# Nanobody substitutions against a Roseobacteraceae ABM domain-containing protein

The target is an ABM domain-containing protein from Roseobacteraceae.

Target sequence: MKDIVAKTEPITIVVQFQTKPGQQDHAKEVVNRILRDVLAEEGNVNVQMFQDPDDPTKFLFIETFVSKAAETAHTQTPHMQRFYQEIAEPLDGESTLAYWRPYGLFEGAGARTVDFDLPN

Starting nanobody: QVQLVESGGGLVQAGGSLRLSCAVSGRISSNYAAGWFRQAPGKEREFVATITSSSTSTLYADSVKGRFTISRDTAKNMVFLQMNSLKIEDTALYYCAVLFMFAPGTLGDPDRYNYWGQGTQVTVSS

In silico complex, binder last:
């Protein structure tokens, strides 16, 4: 049963997974292949991507969508369907997903001094 | 590619039993939640049962609790549904499905499942 968030309210997901030893670069390649398509989804607000500074096999993603329906639609896109197949090899164990209700999203003064390139 | 193939459906009298099987193959690890869903003619697909990959956690629709048991053989990538005390209302096309990234609240939502089988028909007669 589910009744997590009203379909029209923004929702944030927190996704974690770990890779097999030595497979972290493979996992990054798999993520990189879909990032532009994820950002282009009508319902995507933003994506934040993290790797544990002490254990390179551990990854965390924080993704905000305009609605629960948008988050569900995201999981059914062709690029996400490819991701689920491609990530299977480097992935170790279950991934986790948790829902959060965003109540604010802001950039601070330092944002203009930090850039991340979209992958080639 | 990922394929799910259901088997074990058929015609059974009310009160009888059937065991459904789902073979999961292709480019897939064992780190998925697996579910059974069913669809009767003219109705929406409904949740029946799900089992997670790393634990014995199971979830059942209220209508099947105590009568149906989901299980899996992770080494063989097989998922099973033991259906006992079958009722006429259990008549439906039964689908196996898998879900990779899940929270507890997503396990019963068919819109979240990533891969689906073609279904196996279960018909319960009086």

All structures and binding outcomes here are computed predictions, not measurements.

## p.Ser55Gly + p.Phe102Tyr

Problem: In the sequentially numbered binder, CDR2 Ser55 has no lasting target contact, and CDR3 Phe102 grazes target Glu94 and Leu97. What happens when they become glycine and tyrosine?

Solution: The modelled interaction gets stronger, and this becomes the working design. Gly55 remains unengaged, Tyr102 grazes target Leu97, and the backbone of binder Tyr113 gains a hydrogen bond to target Gln76. The benefit may be indirect, and neither substitution can be credited alone.

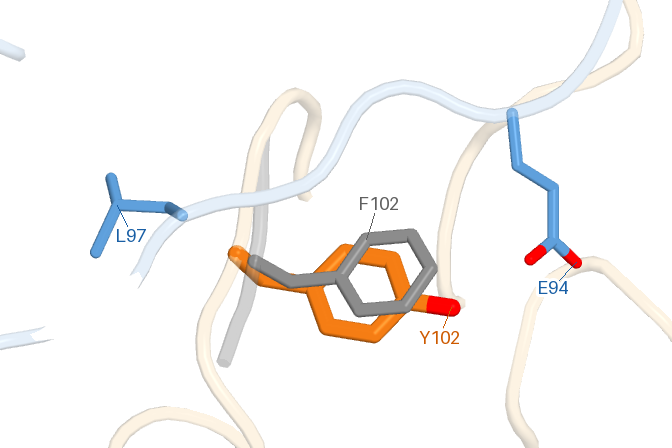
Binder p.Phe102Tyr beside target Glu94 and Leu97, with the old side chain gray, the new one orange and target residues blue. Throughout, dashed lines are the polar contacts of just the one model drawn; the description keeps to bonds found in a majority of the models.

## p.Tyr115Phe

Problem: Binder Tyr115 in CDR3 hydrogen-bonds to the backbone of target Gln81. What does removing its hydroxyl do?

Solution: It strengthens the modelled interaction, so Phe115 is kept. The ring rests against target Gln81 and Gln85, and the backbone of binder Val2 gains a hydrogen bond to that same Gln85. A plain ring may fit this helix better with no hydroxyl to accommodate.

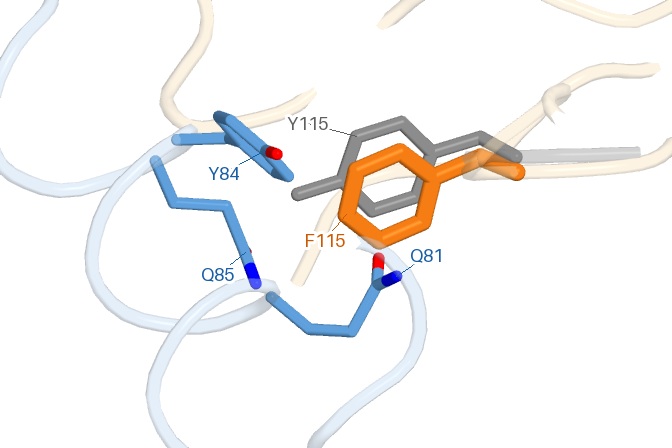
Binder p.Tyr115Phe with target Gln81, Tyr84 and Gln85.

## p.Met101Phe

Problem: Binder Met101 in CDR3 lies against target Phe17, Phe83 and Ser95. How does phenylalanine compare?

Solution: The modelled interaction gets stronger, and Phe101 joins the working design. It keeps those partners and adds target Val15 and Tyr84. A broad, rigid ring probably fills this largely hydrophobic pocket better than flexible methionine.

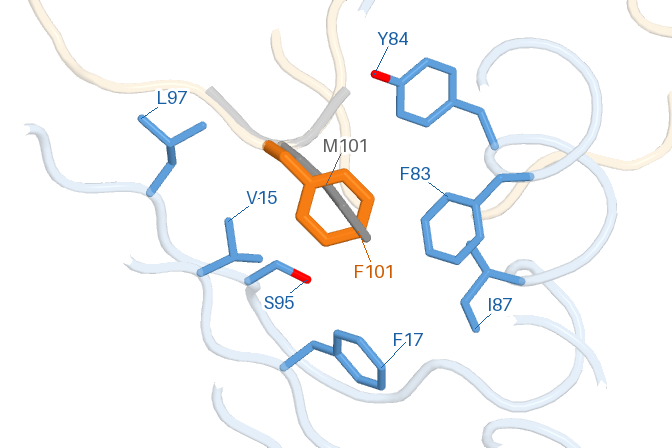
Binder p.Met101Phe among target Val15, Phe17, Phe83, Tyr84 and Ser95.

## p.Arg27Phe

Problem: Binder Arg27 in CDR1 touches target Gln85 and Glu86. What if an aromatic ring replaces it?

Solution: The modelled interaction gets much weaker, so Arg27 stays. Phe27 meets target Ala88 instead. Among other shifts, binder Ser29 leaves that alanine and binder Tyr113 loses its bond to target Gln76. Arginine's reach and positive charge may suit the surface around acidic Glu86.

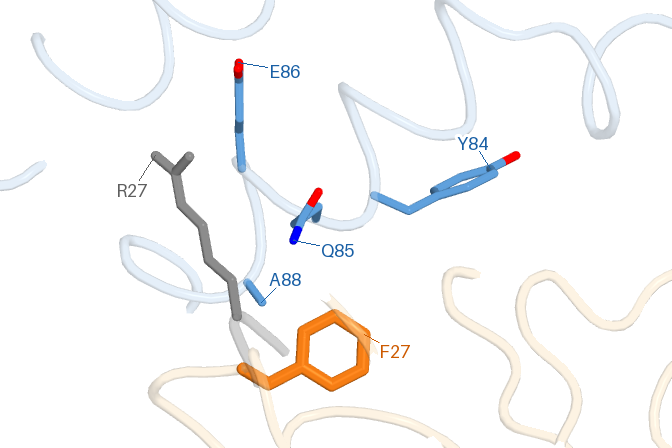
Binder p.Arg27Phe near target Tyr84, Gln85, Glu86 and Ala88.

## p.Asp111Thr

Problem: Binder Asp111 in CDR3 hydrogen-bonds through its backbone to target Gln76. How does threonine fare here?

Solution: The modelled interaction weakens, and the substitution is dropped. The backbone bond survives, although binder Arg112 no longer rests against target Thr72. The contacts explain little; threonine's branching close to the backbone might disturb the loop.

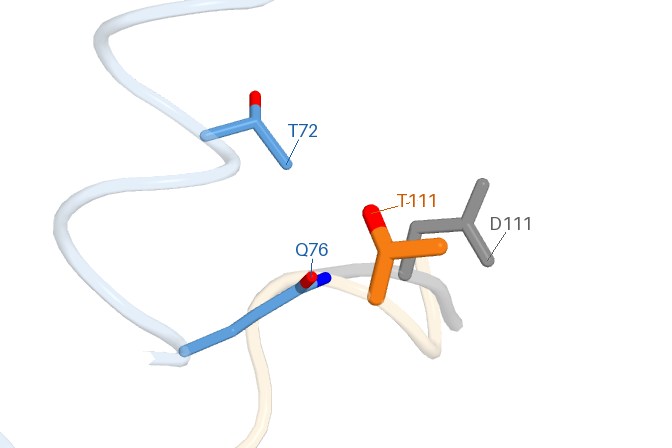
Binder p.Asp111Thr with target Thr72 and Gln76.

## p.Phe115Tyr

Problem: Binder Phe115 now sits against target Gln81, Tyr84 and Gln85. What follows from restoring its hydroxyl?

Solution: A much weaker modelled interaction follows, and Phe115 remains. Tyr115 touches target Gln85 and hydrogen-bonds to its backbone, but leaves Gln81 and Tyr84. Binder Val2, Ser29 and Arg112 also lose contacts. As in the earlier comparison, close ring contact seems worth more here than a hydrogen bond.

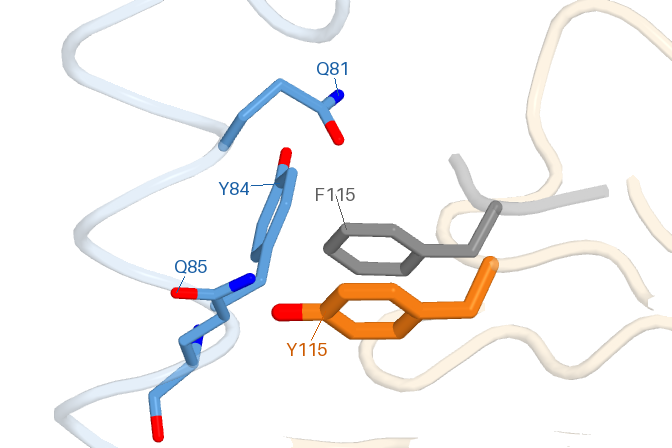
Binder p.Phe115Tyr beside target Gln81, Tyr84 and Gln85.

## p.Asn31Arg

Problem: Binder Asn31 in CDR1 hydrogen-bonds to the backbone of Gly93 in a target loop. What does the longer arginine do?

Solution: It makes the modelled interaction far weaker and is discarded. Arg31 touches Gly93 without that bond. Binder Arg27 gains a salt bridge to target Glu89, while binder Val2, Ser29 and Phe100 lose their helix contacts. A short amide probably fits where arginine forces a shift.

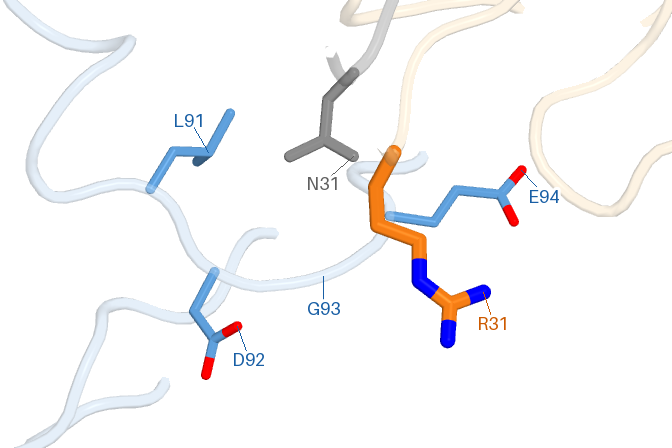
Binder p.Asn31Arg with target Leu91, Asp92, Gly93 and Glu94.

## p.Pro104Leu

Problem: Binder Pro104 in CDR3 has no consistent target partner. What is the effect of leucine?

Solution: The modelled interaction is essentially unchanged, and the working design keeps proline. Leu104 finds no regular partner either, which probably explains why the extra hydrophobic surface adds nothing.

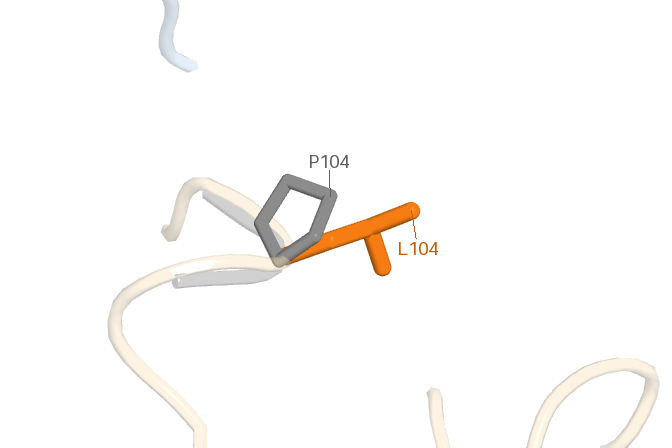
Binder p.Pro104Leu, with no target residue near enough to draw.

## p.Phe100Leu

Problem: Binder Phe100 in CDR3 leans on target Tyr84. How does an aliphatic side chain compare?

Solution: The modelled interaction stays about the same, and Phe100 is retained. Leu100 still meets Tyr84, suggesting that hydrophobic contact suffices without a ring. Binder Arg112 stops resting against target Thr72, so that loss alone need not be costly.

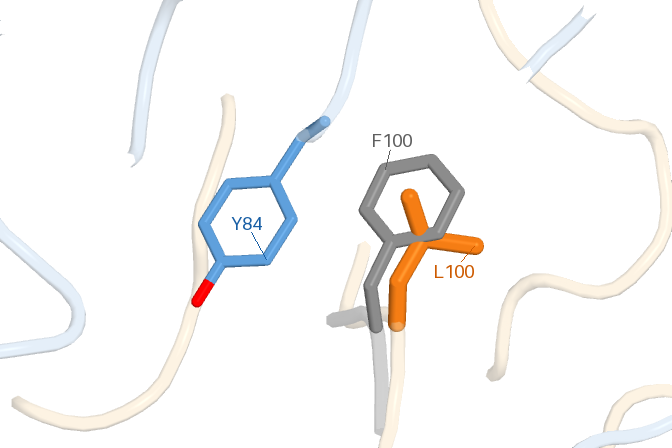
Binder p.Phe100Leu beside target Tyr84.

## p.Arg27Thr

Problem: Binder Arg27 reaches target Gln85 and Glu86. What happens with small, polar threonine?

Solution: The modelled interaction weakens sharply, so arginine stays. Thr27 only brushes target Ala88. Binder Ile28 meets target Lys20, but binder Val2, Ser29 and Phe100 lose their helix contacts. Polarity alone apparently cannot replace arginine's length or charge.

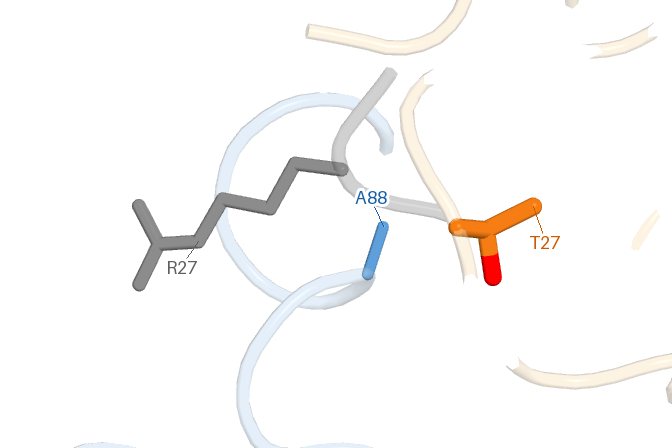
Binder p.Arg27Thr near target Ala88, with the old binder overlaid on the new pose.

## p.Asp111Asn

Problem: The backbone of binder Asp111 bonds to target Gln76. What if its side chain becomes a neutral amide?

Solution: The modelled interaction holds roughly steady, and Asp111 stays. Asn111 preserves the backbone bond. Since asparagine resembles aspartate in outline and threonine does not, shape seems to matter more than charge here.

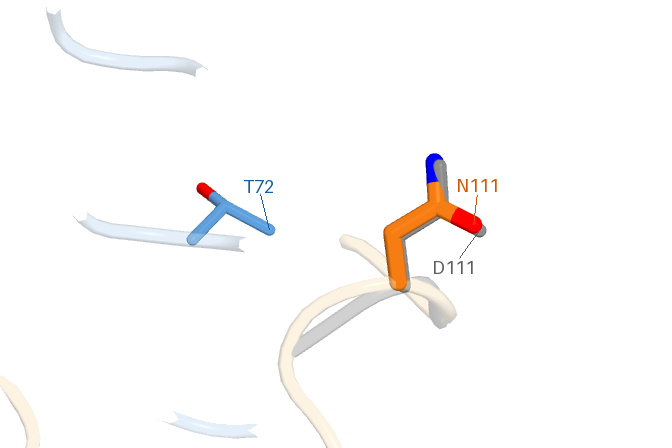
Binder p.Asp111Asn near target Thr72.

## p.Ser53Arg

Problem: Binder Ser53 in CDR2 hydrogen-bonds to target Glu94. How does a positive side chain fare opposite this acid?

Solution: The modelled interaction gets weaker, and serine is kept. Arg53 forms a salt bridge with Glu94, and CDR1 gains contacts with target Glu89 and Leu91, but binder Val2, Ser29 and Phe100 leave their helix partners. Accommodating arginine probably costs more than the charge pair returns.

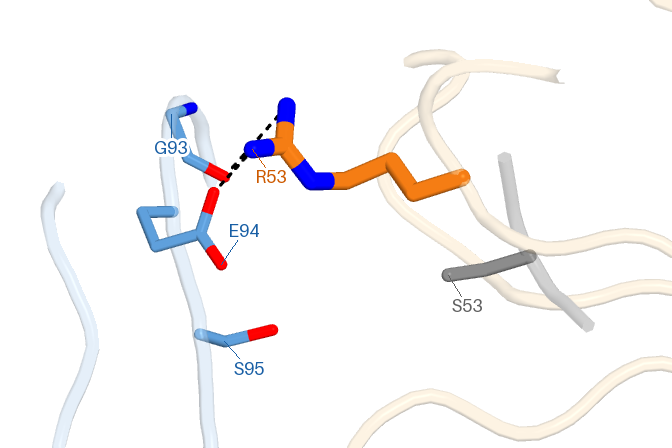
Binder p.Ser53Arg with target Gly93, Glu94 and Ser95.

## p.Ser54Arg + p.Asn114Asp

Problem: The binder's CDR2 Ser54 and CDR3 Asn114 hydrogen-bond through their backbones to target Glu94 and Gln81, respectively, and Asn114 also touches target Tyr84. What comes of making both charged?

Solution: The modelled interaction becomes much weaker, and neither substitution is kept. Arg54 touches Glu94 and Asp114 touches Tyr84, but both backbone bonds disappear. Although binder Tyr102 gains a backbone bond to target Leu97, binder Arg112 ends up near the similarly charged target Lys68. Lost bonds and repulsion may both contribute, and the blame cannot be divided between the substitutions.

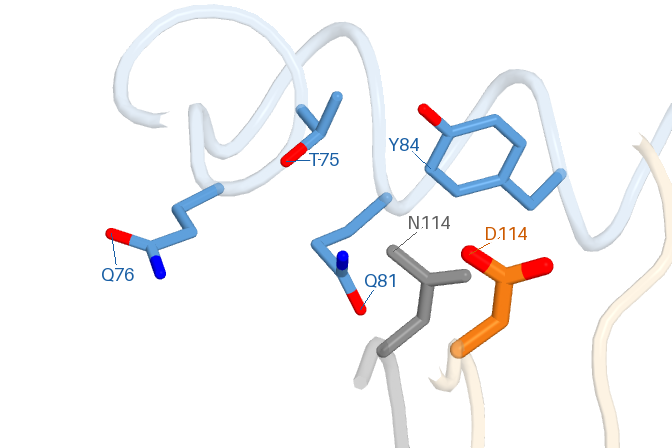
Binder p.Asn114Asp among target Thr75, Gln76, Gln81 and Tyr84.

## p.Tyr102Pro + p.Phe115Gly

Problem: Binder Tyr102 skims target Leu97, while binder Phe115 covers target Gln81, Tyr84 and Gln85. What do proline and glycine do in their places?

Solution: Together they greatly weaken the modelled interaction, and the design is set aside. Pro102 makes a backbone-to-backbone hydrogen bond with Leu97, but Gly115 has no lasting contact, and CDR1 rearranges, losing its bond to target Gly93. Removing the Phe115 ring is a plausible cause, though this design does not isolate it.

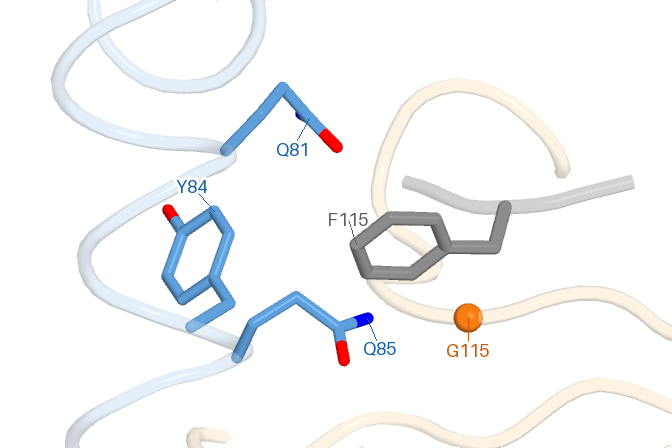
Binder p.Phe115Gly opposite target Gln81, Tyr84 and Gln85.

## p.Arg27His

Problem: What happens when histidine replaces binder Arg27, which lies along target Gln85 and Glu86?

Solution: The modelled interaction is far weaker, leaving arginine in place. His27 makes only glancing contact with target Lys20, Ala88 and Glu89, and binder Val2, Ser29 and Phe100 lose their helix contacts. Histidine is shorter and mostly neutral, so it joins phenylalanine and threonine in suggesting a need for reach, positive charge or both.

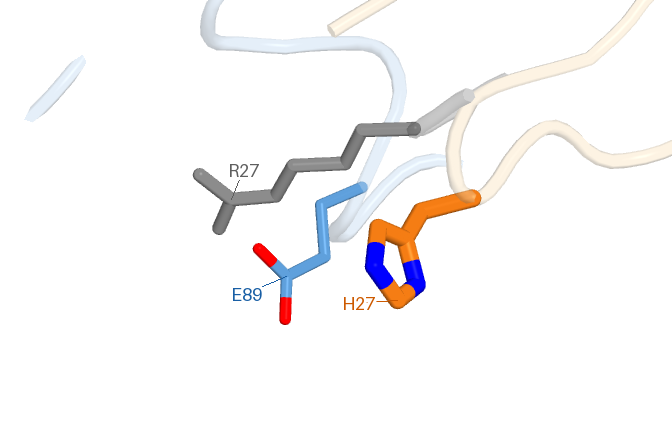
Binder p.Arg27His near target Glu89, with the old binder overlaid on the new pose.

## p.Phe101Trp + p.Arg112Trp

Problem: Binder Phe101 sits among target Val15, Phe17, Phe83, Tyr84 and Ser95. Binder Arg112, also in CDR3, forms a salt bridge with target Glu71 and hydrogen bonds to Thr72, Tyr99 and, through its backbone, Gln76. What if both become tryptophan?

Solution: The modelled interaction gets much weaker, and both substitutions are dropped. Trp101 gains target Leu97 and a hydrogen bond to Ser95 but loses Phe17. Trp112 spreads over target Ile11, Ile13, Lys68, Glu71, Leu97 and Tyr99 without arginine's polar bonds. Either that lost network or crowding in the pocket could be responsible.

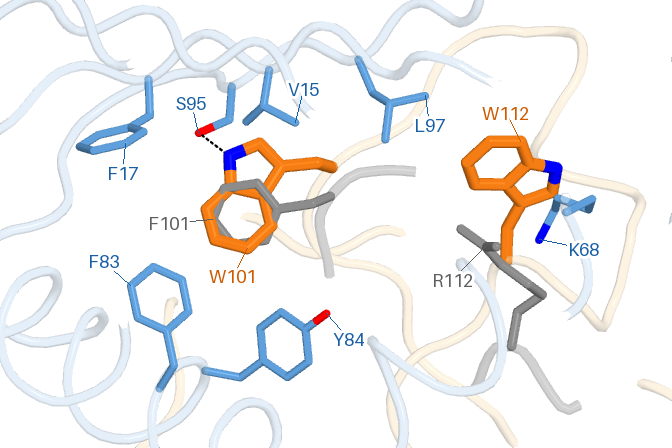
Binder p.Phe101Trp + p.Arg112Trp with target Val15, Phe17, Lys68, Phe83, Tyr84, Ser95 and Leu97.

## The final design

The best design carries p.Ser55Gly + p.Met101Phe + p.Phe102Tyr + p.Tyr115Phe. Its modelled interaction is much stronger than the starting nanobody's, and its interface is predicted with confidence.

Final sequence: QVQLVESGGGLVQAGGSLRLSCAVSGRISSNYAAGWFRQAPGKEREFVATITSSGTSTLYADSVKGRFTISRDTAKNMVFLQMNSLKIEDTALYYCAVLFFYAPGTLGDPDRYNFWGQGTQVTVSS

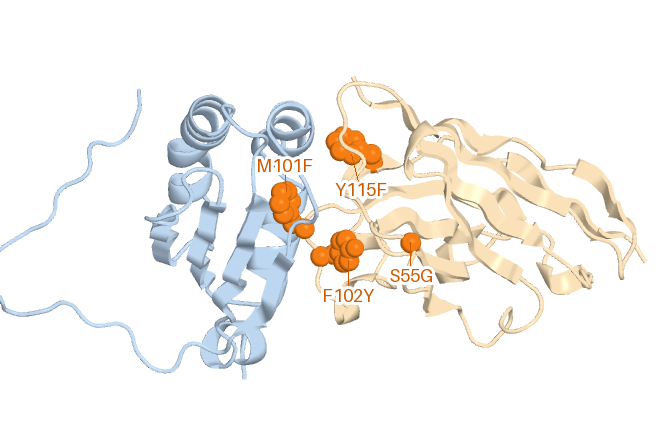
The final complex, with the target pale blue, the binder pale orange and side chains that differ from the start as orange spheres.

## What this target wants from a binder

The predictions favor a hydrophobic CDR3 core: phenylalanine at binder position 101 in the pocket around target Phe17 and Phe83, and phenylalanine rather than tyrosine at 115 against the target's Gln81–Gln85 helix. Binder position 100 accepts phenylalanine or leucine against target Tyr84.

Around that core, they favor long, positive binder Arg27 beside target Gln85 and Glu86, and short hydrogen-bonding binder Asn31 and Ser53 facing target Gly93 and Glu94. Binder Arg112 supplies a polar network with target Glu71, Thr72 and Tyr99, though it is never substituted alone. The backbone of binder residues 111–114 bonds to target Gln76 and Gln81, with aspartate or asparagine preferred over threonine at 111.

The predictions argue against replacing binder Arg27, placing arginine at 31 or 53, or pairing tryptophans at 101 and 112. They favor a closer fit that preserves neighboring contacts over a new salt bridge or hydrogen bond that comes at their expense.